# A minibinder against a Morganellaceae fimbrial protein

Target, a fimbrial protein from Morganellaceae: MIKTRQLLLLLLFLSNWSLAADFNSGRADVRINISATIVAPVCTVLGNNNQSPLFVNFDNIDFSDVESGTAYQDIQLKYNCAGSSVPANKVMSLYLYPTKYGIYTQVGNNVLRTSKEGLGISLTKENTNLDLNKWIPFGSNELEGSFILRASLITPDKSLLTEGSFDSTVAILMSYL

Starting minibinder, 79 residues: GKLVFDEYVPFDYEVEDDSLSEEEQIDAIIEYLLIFVRILLQDENTDHHVNINAYFRFEDGKWKLKSAHIKIYEIDPNN

This is the structural model for those sequences.
């Protein structure tokens, strides 16, 4: 016969374990309040003719150009940053924010999804992948200048390619970090 | 400061990195929202204060951002 003390300890243990295990584990709705100060932009990034937004067209592209890696556009951008120098413990950095179709992570963290399944846009600067949704070092601390963004059409599977128009959109921020 | 933006914004966003913990997912989504606000303000020359009430739902094993109520205030440069 289990003593009353042993039964009470088992009930308390099971009750405590049951309360912990009964916590909602997977279907919670959560609201979070965020309060922040957004400082004035330190840098601006524009098209070479001060365009904002900048539109880039891919014309006369064959599927073979996508497969061979020759379906790309070099986009010249210019930037201007405030101040007389970059702070000593910071570096100039880029942030590329996909605004429409997200990241084609199956292909790469630097690859935009497009309106077409199976078609992505790989983003590089000086042959370096520009991973999306993260700060990437720019490689220069000059307060103004220009750089080339290469947008290359890419597919993980050429059988997914389809004819017709496509679109995608990315925002570019530049700041010290 | 002066209220210059007061909108309920729909989202359908989740982080792509499946290795993140739930806390890391929420932190990454908050960063995504703050970048969204920086994009809204990219042509402004002043500092702003922002208040966001962000709505998250746990779906398909991941946290997803569903909407946010975003209020943005100009900051008086003499404050």
């Amino acid at each position: 016969m289990i003593k009353t003390r042993q039964l009470l300890l088992l009930l308390l243990f099971l009750s405590n374990w049951s309360l912990a295990a009964d916590f909602n584990s997977g279907r919670a709705d959560v609201r979070i309040n965020i309060s922040a100060t957004i400082v004035a932009p330190v840098c601006t990034v524009l098209g070479n003719n001060n365009q904002s937004p900048l539109f880039v067209n891919f014309d006369n592209i064959d599927f073979s150009d996508v497969e061979s890696g020759t379906a790309y556009q070099d986009i010249q951008l210019k930037y201007n940053c405030a101040g007389s120098s970059v702070p000593a413990n910071k570096v100039m950095s880029l942030y590329l924010y996909p605004t429409k179709y997200g990241i084609y992570t199956q292909v790469g963290n630097n690859v935009l999804r497009t309106s077409k399944e199976g078609l992505g846009i790989s983003l590089t600067k000086e042959n370096t992948n520009l991973d999306l949704n993260k700060w990437i070092p720019f490689g220069s601390n000059e307060l103004e200048g220009s750089f080339i963004l290469r947008a290359s059409l890419i597919t993980p599977d050429k059988s997914l390619l389809t004819e017709g128009s496509f679109d995608s959109t990315v925002a570019i921020l530049m700041s010290y970090l | 400061g002066k209220l210059v933006f007061d909108e309920y914004v729909p989202f359908d966003y989740e982080v792509e990195d499946d290795s993140l913990s739930e806390e890391e997912q929420i932190d990454a989504i908050i960063e995504y929202l703050l970048i969204f606000v920086r994009i809204l303000l990219q042509d402004e020359n002043t500092d702003h204060h922002v208040n966001i009430n962000a709505y998250f739902r746990f779906e398909d094993g991941k946290w997803k951002l569903k909407s946010a109520h975003i209020k943005i205030y100009e900051i008086d440069p003499n404050n």

The site centered on a target strand running from A28 to I38. The binder's second strand paired with it through backbone hydrogen bonds, while the binder's helix covered its nonpolar side chains and reached a neighboring patch formed by target Y95, Y97, W135, A171 and L173.

All structures and effects on binding described here were computed, not measured. Each variant was made from, and compared with, the best design so far, called the incumbent. Residues belong to the binder unless marked as the target's.

1. D47->F was predicted to destabilize the complex greatly. The loop aspartate had rested against target V39 and hydrogen-bonded to the backbone of target A40. Phenylalanine kept only the packing, and V50 lost side-chain contact with target A36 and I38. The hydrogen bond probably helped secure this end of the paired strands.

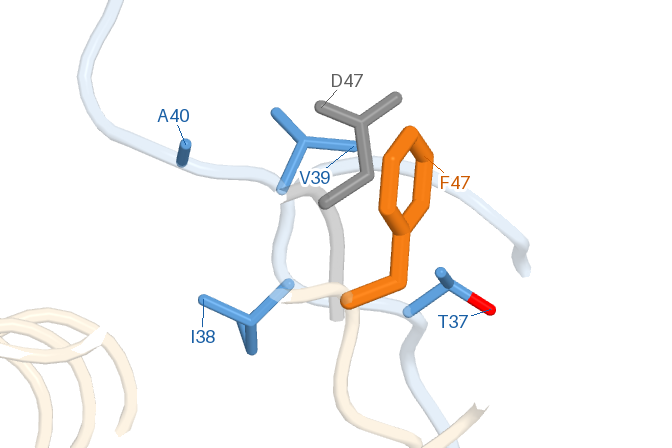
D47->F near target I38, V39 and A40, with the old side chain in gray, the new one in orange and target residues in blue. In every panel, a dashed line is a polar contact in that particular model; the text goes by what most predictions agree on, which may be fewer bonds.

2. L34->K was predicted to be neutral and was not kept. Both side chains only grazed target I34, A36 and I38, suggesting that this helix position was peripheral enough to accept a charge.

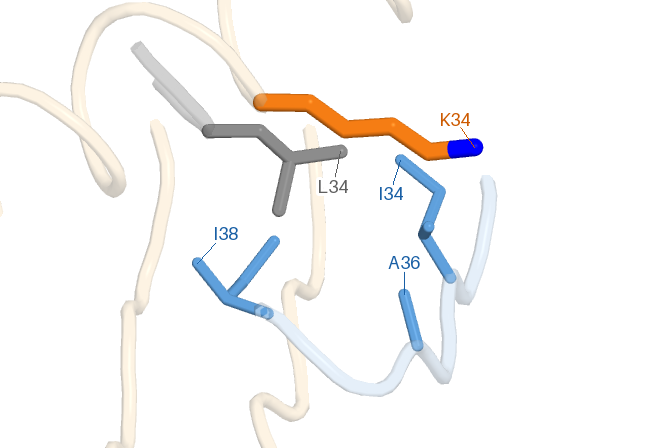
L34->K beside target I34, A36 and I38.

3. R38->K/H48->F left the modelled interaction about the same, and the incumbent stayed. In the helix, lysine lay against target I38 as arginine had. Strand residue 48 bonded to that same isoleucine through its backbone, which phenylalanine could do as readily as histidine.

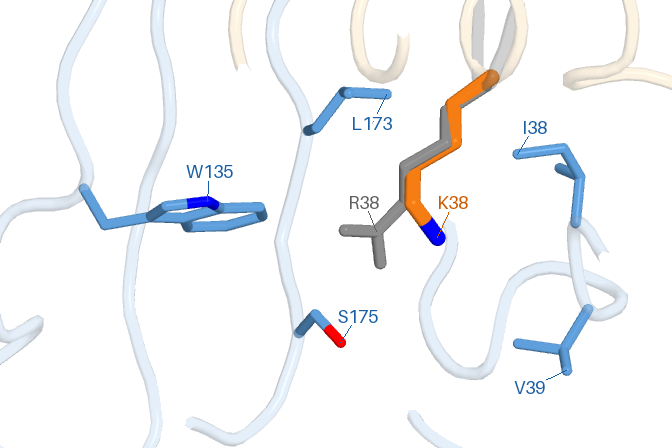
R38->K with target I38, W135 and L173.

4. I35->Y/R57->M was expected to be a far weaker binder, and it could not be placed reliably on the target. Helix residue I35 had nestled among target Y95, Y97, W135 and L173, while strand residue R57 had formed a salt bridge with target D29. Tyrosine may have overcrowded the patch, and methionine could not preserve the ion pair, but the two effects were not separated.

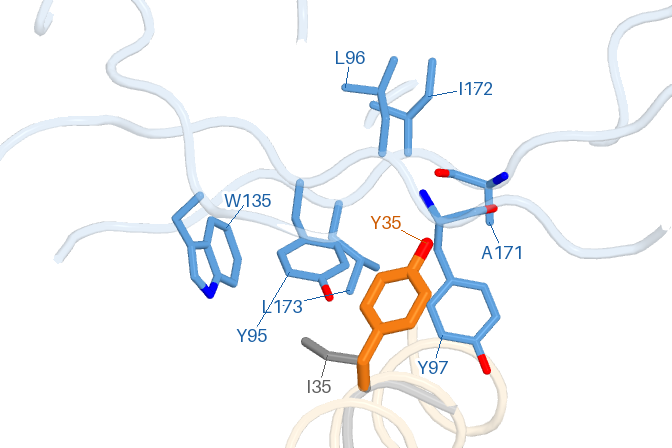
I35->Y laid onto the earlier design's pose, among target Y95, Y97, W135 and L173.

5. Y32->I/E44->D was predicted to boost binding and became the incumbent. Helix residue 32 gave up its hydrogen bond and packing with target Y97 to lie against target N133, and I30 gained contact with target I32. Loop residue 44 merely brushed target P41 in either form. The helix thus seemed the likelier source of the gain, although neither replacement was tested alone.

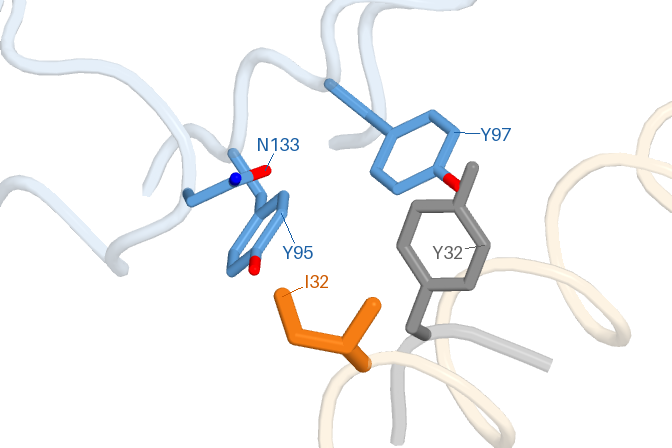
Y32->I near target Y95, Y97 and N133.

6. With I32->Y/N78->D, the modelled interaction got weaker. Tyrosine recovered its hydrogen bond to target Y97, and other contacts appeared, but I30 parted from target I32. Residue 78 had no lasting contact in either form. Since D44 was still present, this supported a preference for isoleucine at position 32, perhaps because it let the helix settle better on the target strand.

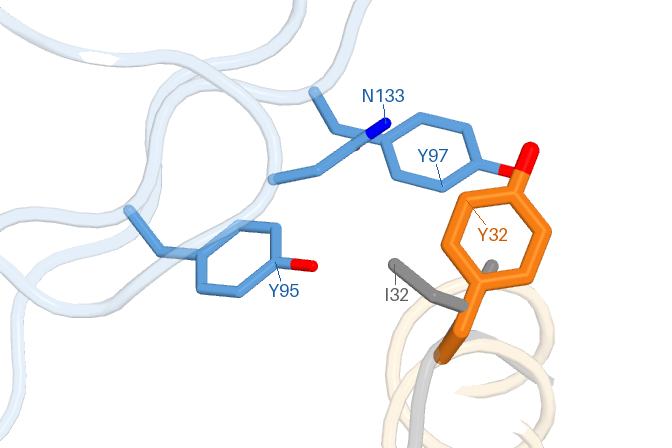
I32->Y with target Y95, Y97 and N133.

7. R57->F/P77->D had no clear effect on predicted binding and was set aside. The salt bridge to target D29 vanished, as did the contacts of Y55 with that residue, while loop position 77 remained outside the interface. Either the ion pair contributed little, or new contacts, such as V37 with target I38, offset its loss.

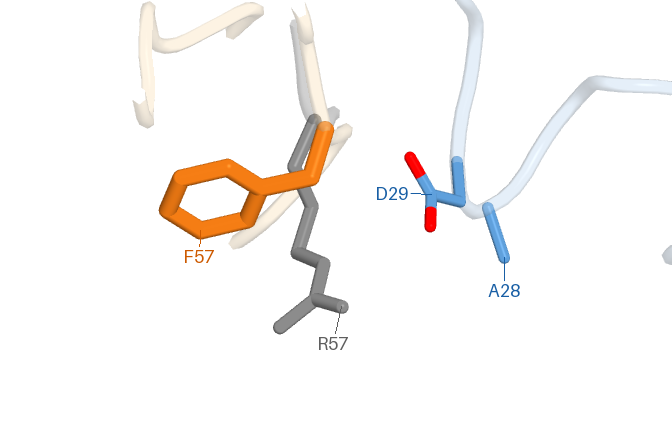
R57->F beside target A28 and D29.

8. I39->V was predicted to stabilize the complex and was carried forward. Valine, smaller by one methylene group, met the same target residues as isoleucine: Y97, A171 and L173. It may have fitted more comfortably between helix and patch, but the contacts alone did not explain the gain.

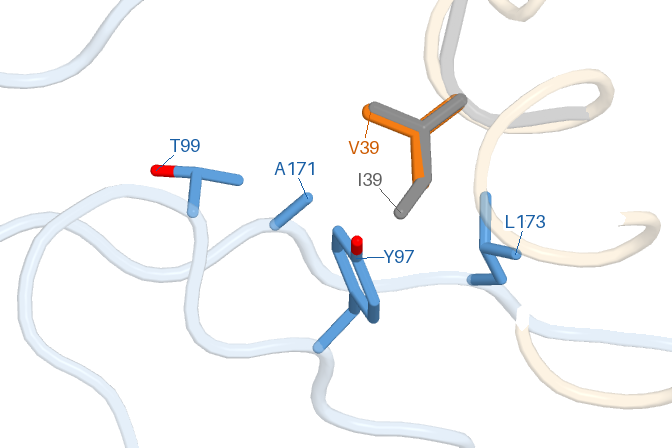
I39->V with the old binder laid onto the new pose, near target Y97, A171 and L173.

9. Y8->A was expected to bind about as well as the incumbent, which was retained. Neither side chain at this first-strand position engaged the target consistently, so removing the ring apparently cost the interface nothing.

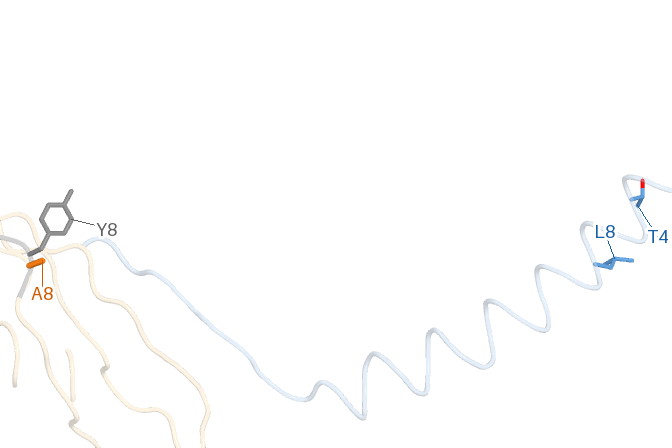
Y8->A shown with target T4 and L8.

10. Y55->F/F58->Y was predicted to be neutral and was not adopted. Without its hydroxyl, residue 55 lost a hydrogen bond to target D29 but still lay across target D29 and R31. Residue 58 lost its backbone pairing with target A28. This end of the second strand appeared to tolerate some loosening.

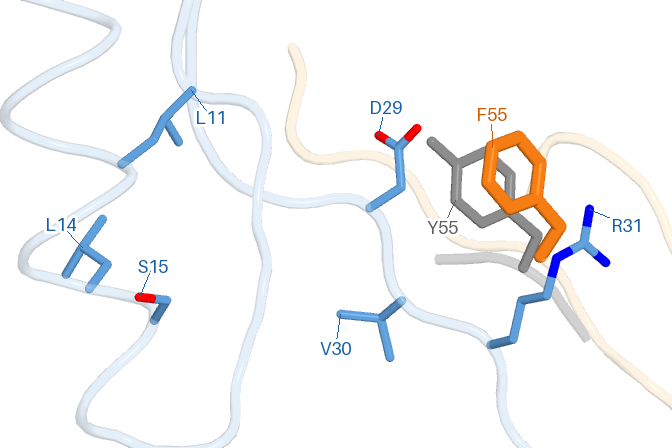
Y55->F beside target D29, V30 and R31.

11. H48->I was predicted to diminish binding sharply. Isoleucine kept the backbone hydrogen bond to target I38 and added side-chain contact with it, but the binder shifted and L41 lost its own hold on that residue. Because phenylalanine had been tolerated here in variant 3, the likely problem was the β-branched shape rather than the loss of histidine.

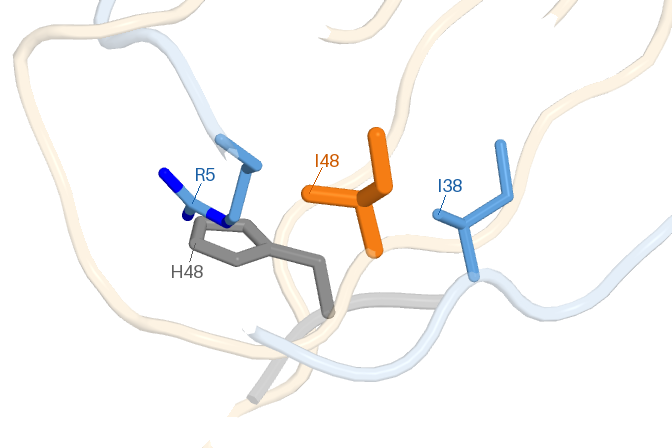
H48->I with target R5 and I38.

12. E16->K was predicted to be severely deleterious, and no dependable bound arrangement emerged. The loop glutamate had leaned on target T105 without forming a salt bridge. A long, positively charged side chain may have been unwelcome here, though that modest contact did not account for so large an effect.

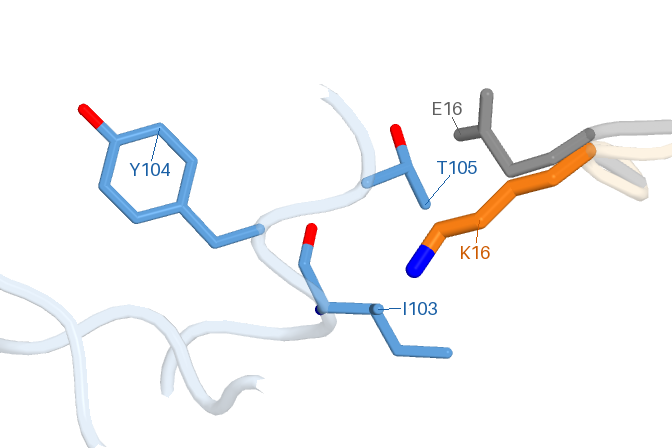
E16->K laid onto the earlier design's pose, beside target I103, Y104 and T105.

13. Y8->W left predicted binding essentially unchanged and was not kept. Tryptophan, like tyrosine and alanine, found no steady partner on the target. Indifference to both small and large side chains marked position 8 as lying outside the interface.

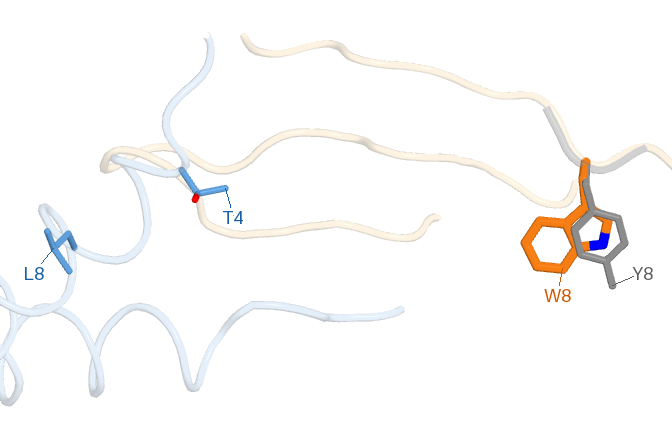
Y8->W shown with target T4 and L8.

14. I30->Y made the modelled interaction much weaker. From the helix, isoleucine had spanned target I32 and I34, whereas tyrosine reached only target I34. A compact aliphatic group probably suited this nonpolar strand surface better than a long ring with a polar tip.

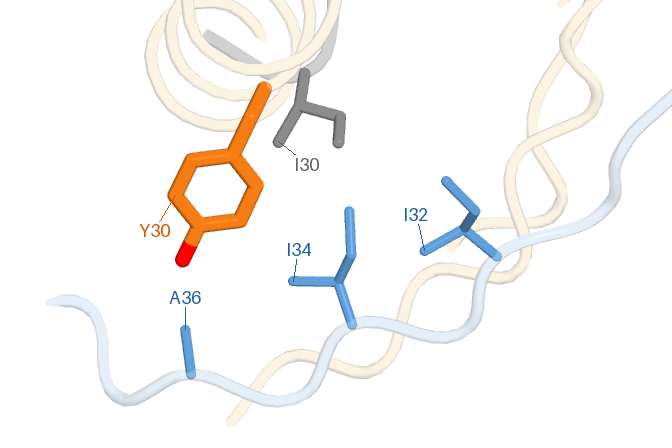
I30->Y near target I32, I34 and A36.

15. A54->V/R57->E was expected to be a much weaker binder. Valine kept the backbone bond to target I32 and touched target I34, but I52 lost its packing there. Glutamate replaced the salt bridge to target D29 with a like-charge pair. As losing that bridge had been tolerated in variant 7, repulsion, crowding by valine, or both were plausible causes.

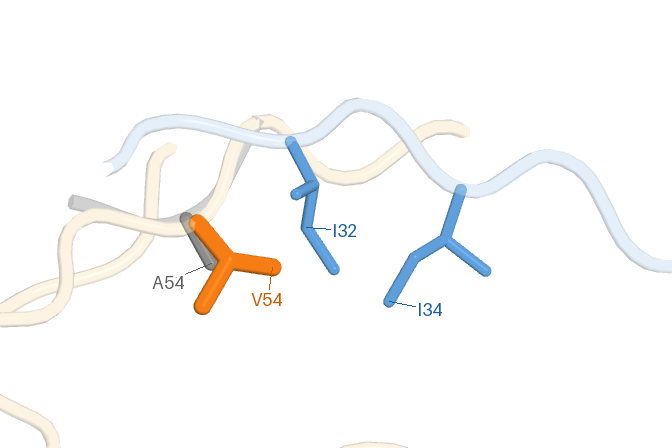
A54->V beside target I32 and I34.

16. F56->Y was predicted to destabilize the complex markedly. Tyrosine preserved the backbone bond to target V30 and the packing against target I32, and its side chain also met target V30. Elsewhere, E16 left target T105 and N53 lost its hydrogen bond to target R31. The added hydroxyl may have been costly to bury among aliphatic side chains.

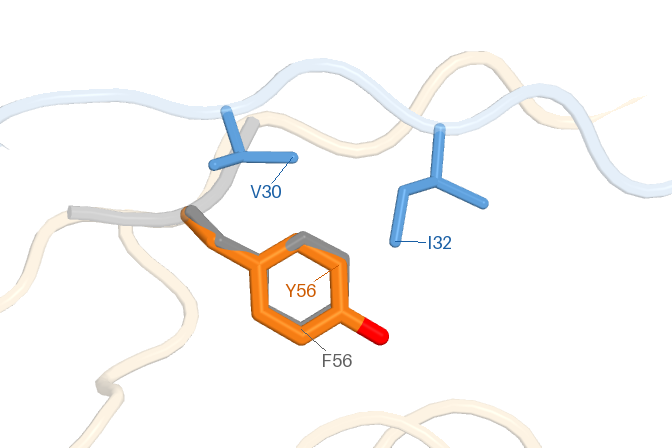
F56->Y with the old binder laid onto the new pose, near target V30 and I32.

17. E16->S was predicted to be neutral, so the incumbent stood. Serine scarcely reached target T105, implying that neither glutamate's packing nor its negative charge was required. The penalty in variant 12 therefore probably arose from what lysine introduced.

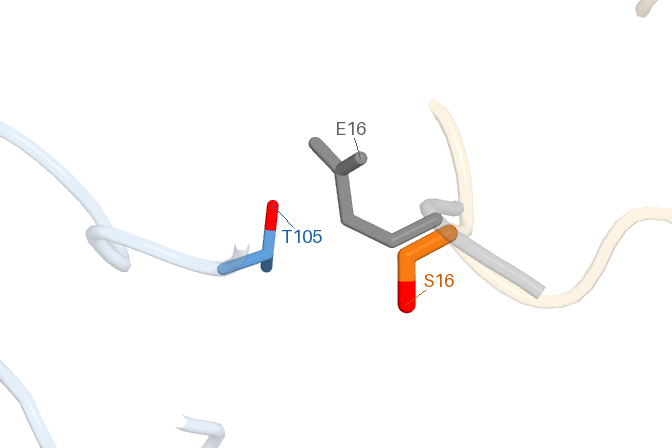
E16->S beside target T105.

The best design overall was variant 8, which carried Y32->I/I39->V/E44->D. Its interface was modelled with confidence, and it was expected to be a far stronger binder than the starting design.

Final sequence: GKLVFDEYVPFDYEVEDDSLSEEEQIDAIIEILLIFVRVLLQDDNTDHHVNINAYFRFEDGKWKLKSAHIKIYEIDPNN

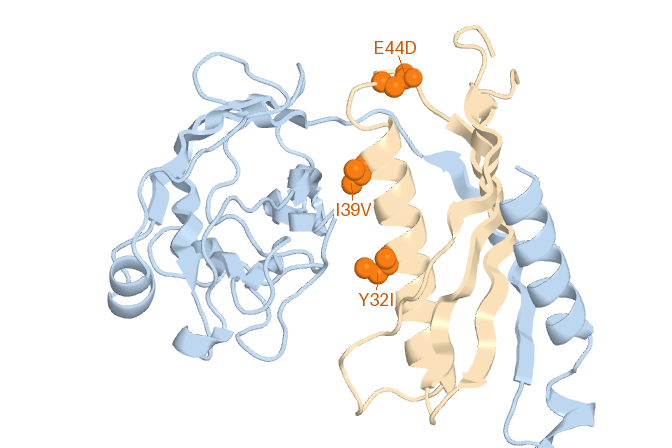
The whole final complex, with the target in pale blue, the binder in pale orange and side chains that differ from the start as orange spheres.

The predictions favored a binder that paired residues 48 to 58 with the target strand and covered the adjoining nonpolar surface with closely fitted side chains. In the helix, this meant compact aliphatic residues: isoleucine at 30, valine at 39 and, on evidence from paired replacements, isoleucine at 32 and 35. In the strand and its preceding loop, it meant phenylalanine at 56 and an aspartate at 47 able to bond to the backbone of target A40. Positions 8 and 34 were permissive, and the polar contacts with target D29 appeared dispensable.

The models disfavored tyrosine at 30 and 56, phenylalanine at 47, isoleucine at 48 and lysine at 16. Less certainly, they argued against tyrosine at 32 or 35, and against valine at 54 or an acid at 57 facing target D29. For this target, predicted binding appeared to depend more on side-chain fit than on added bulk or extra contacts.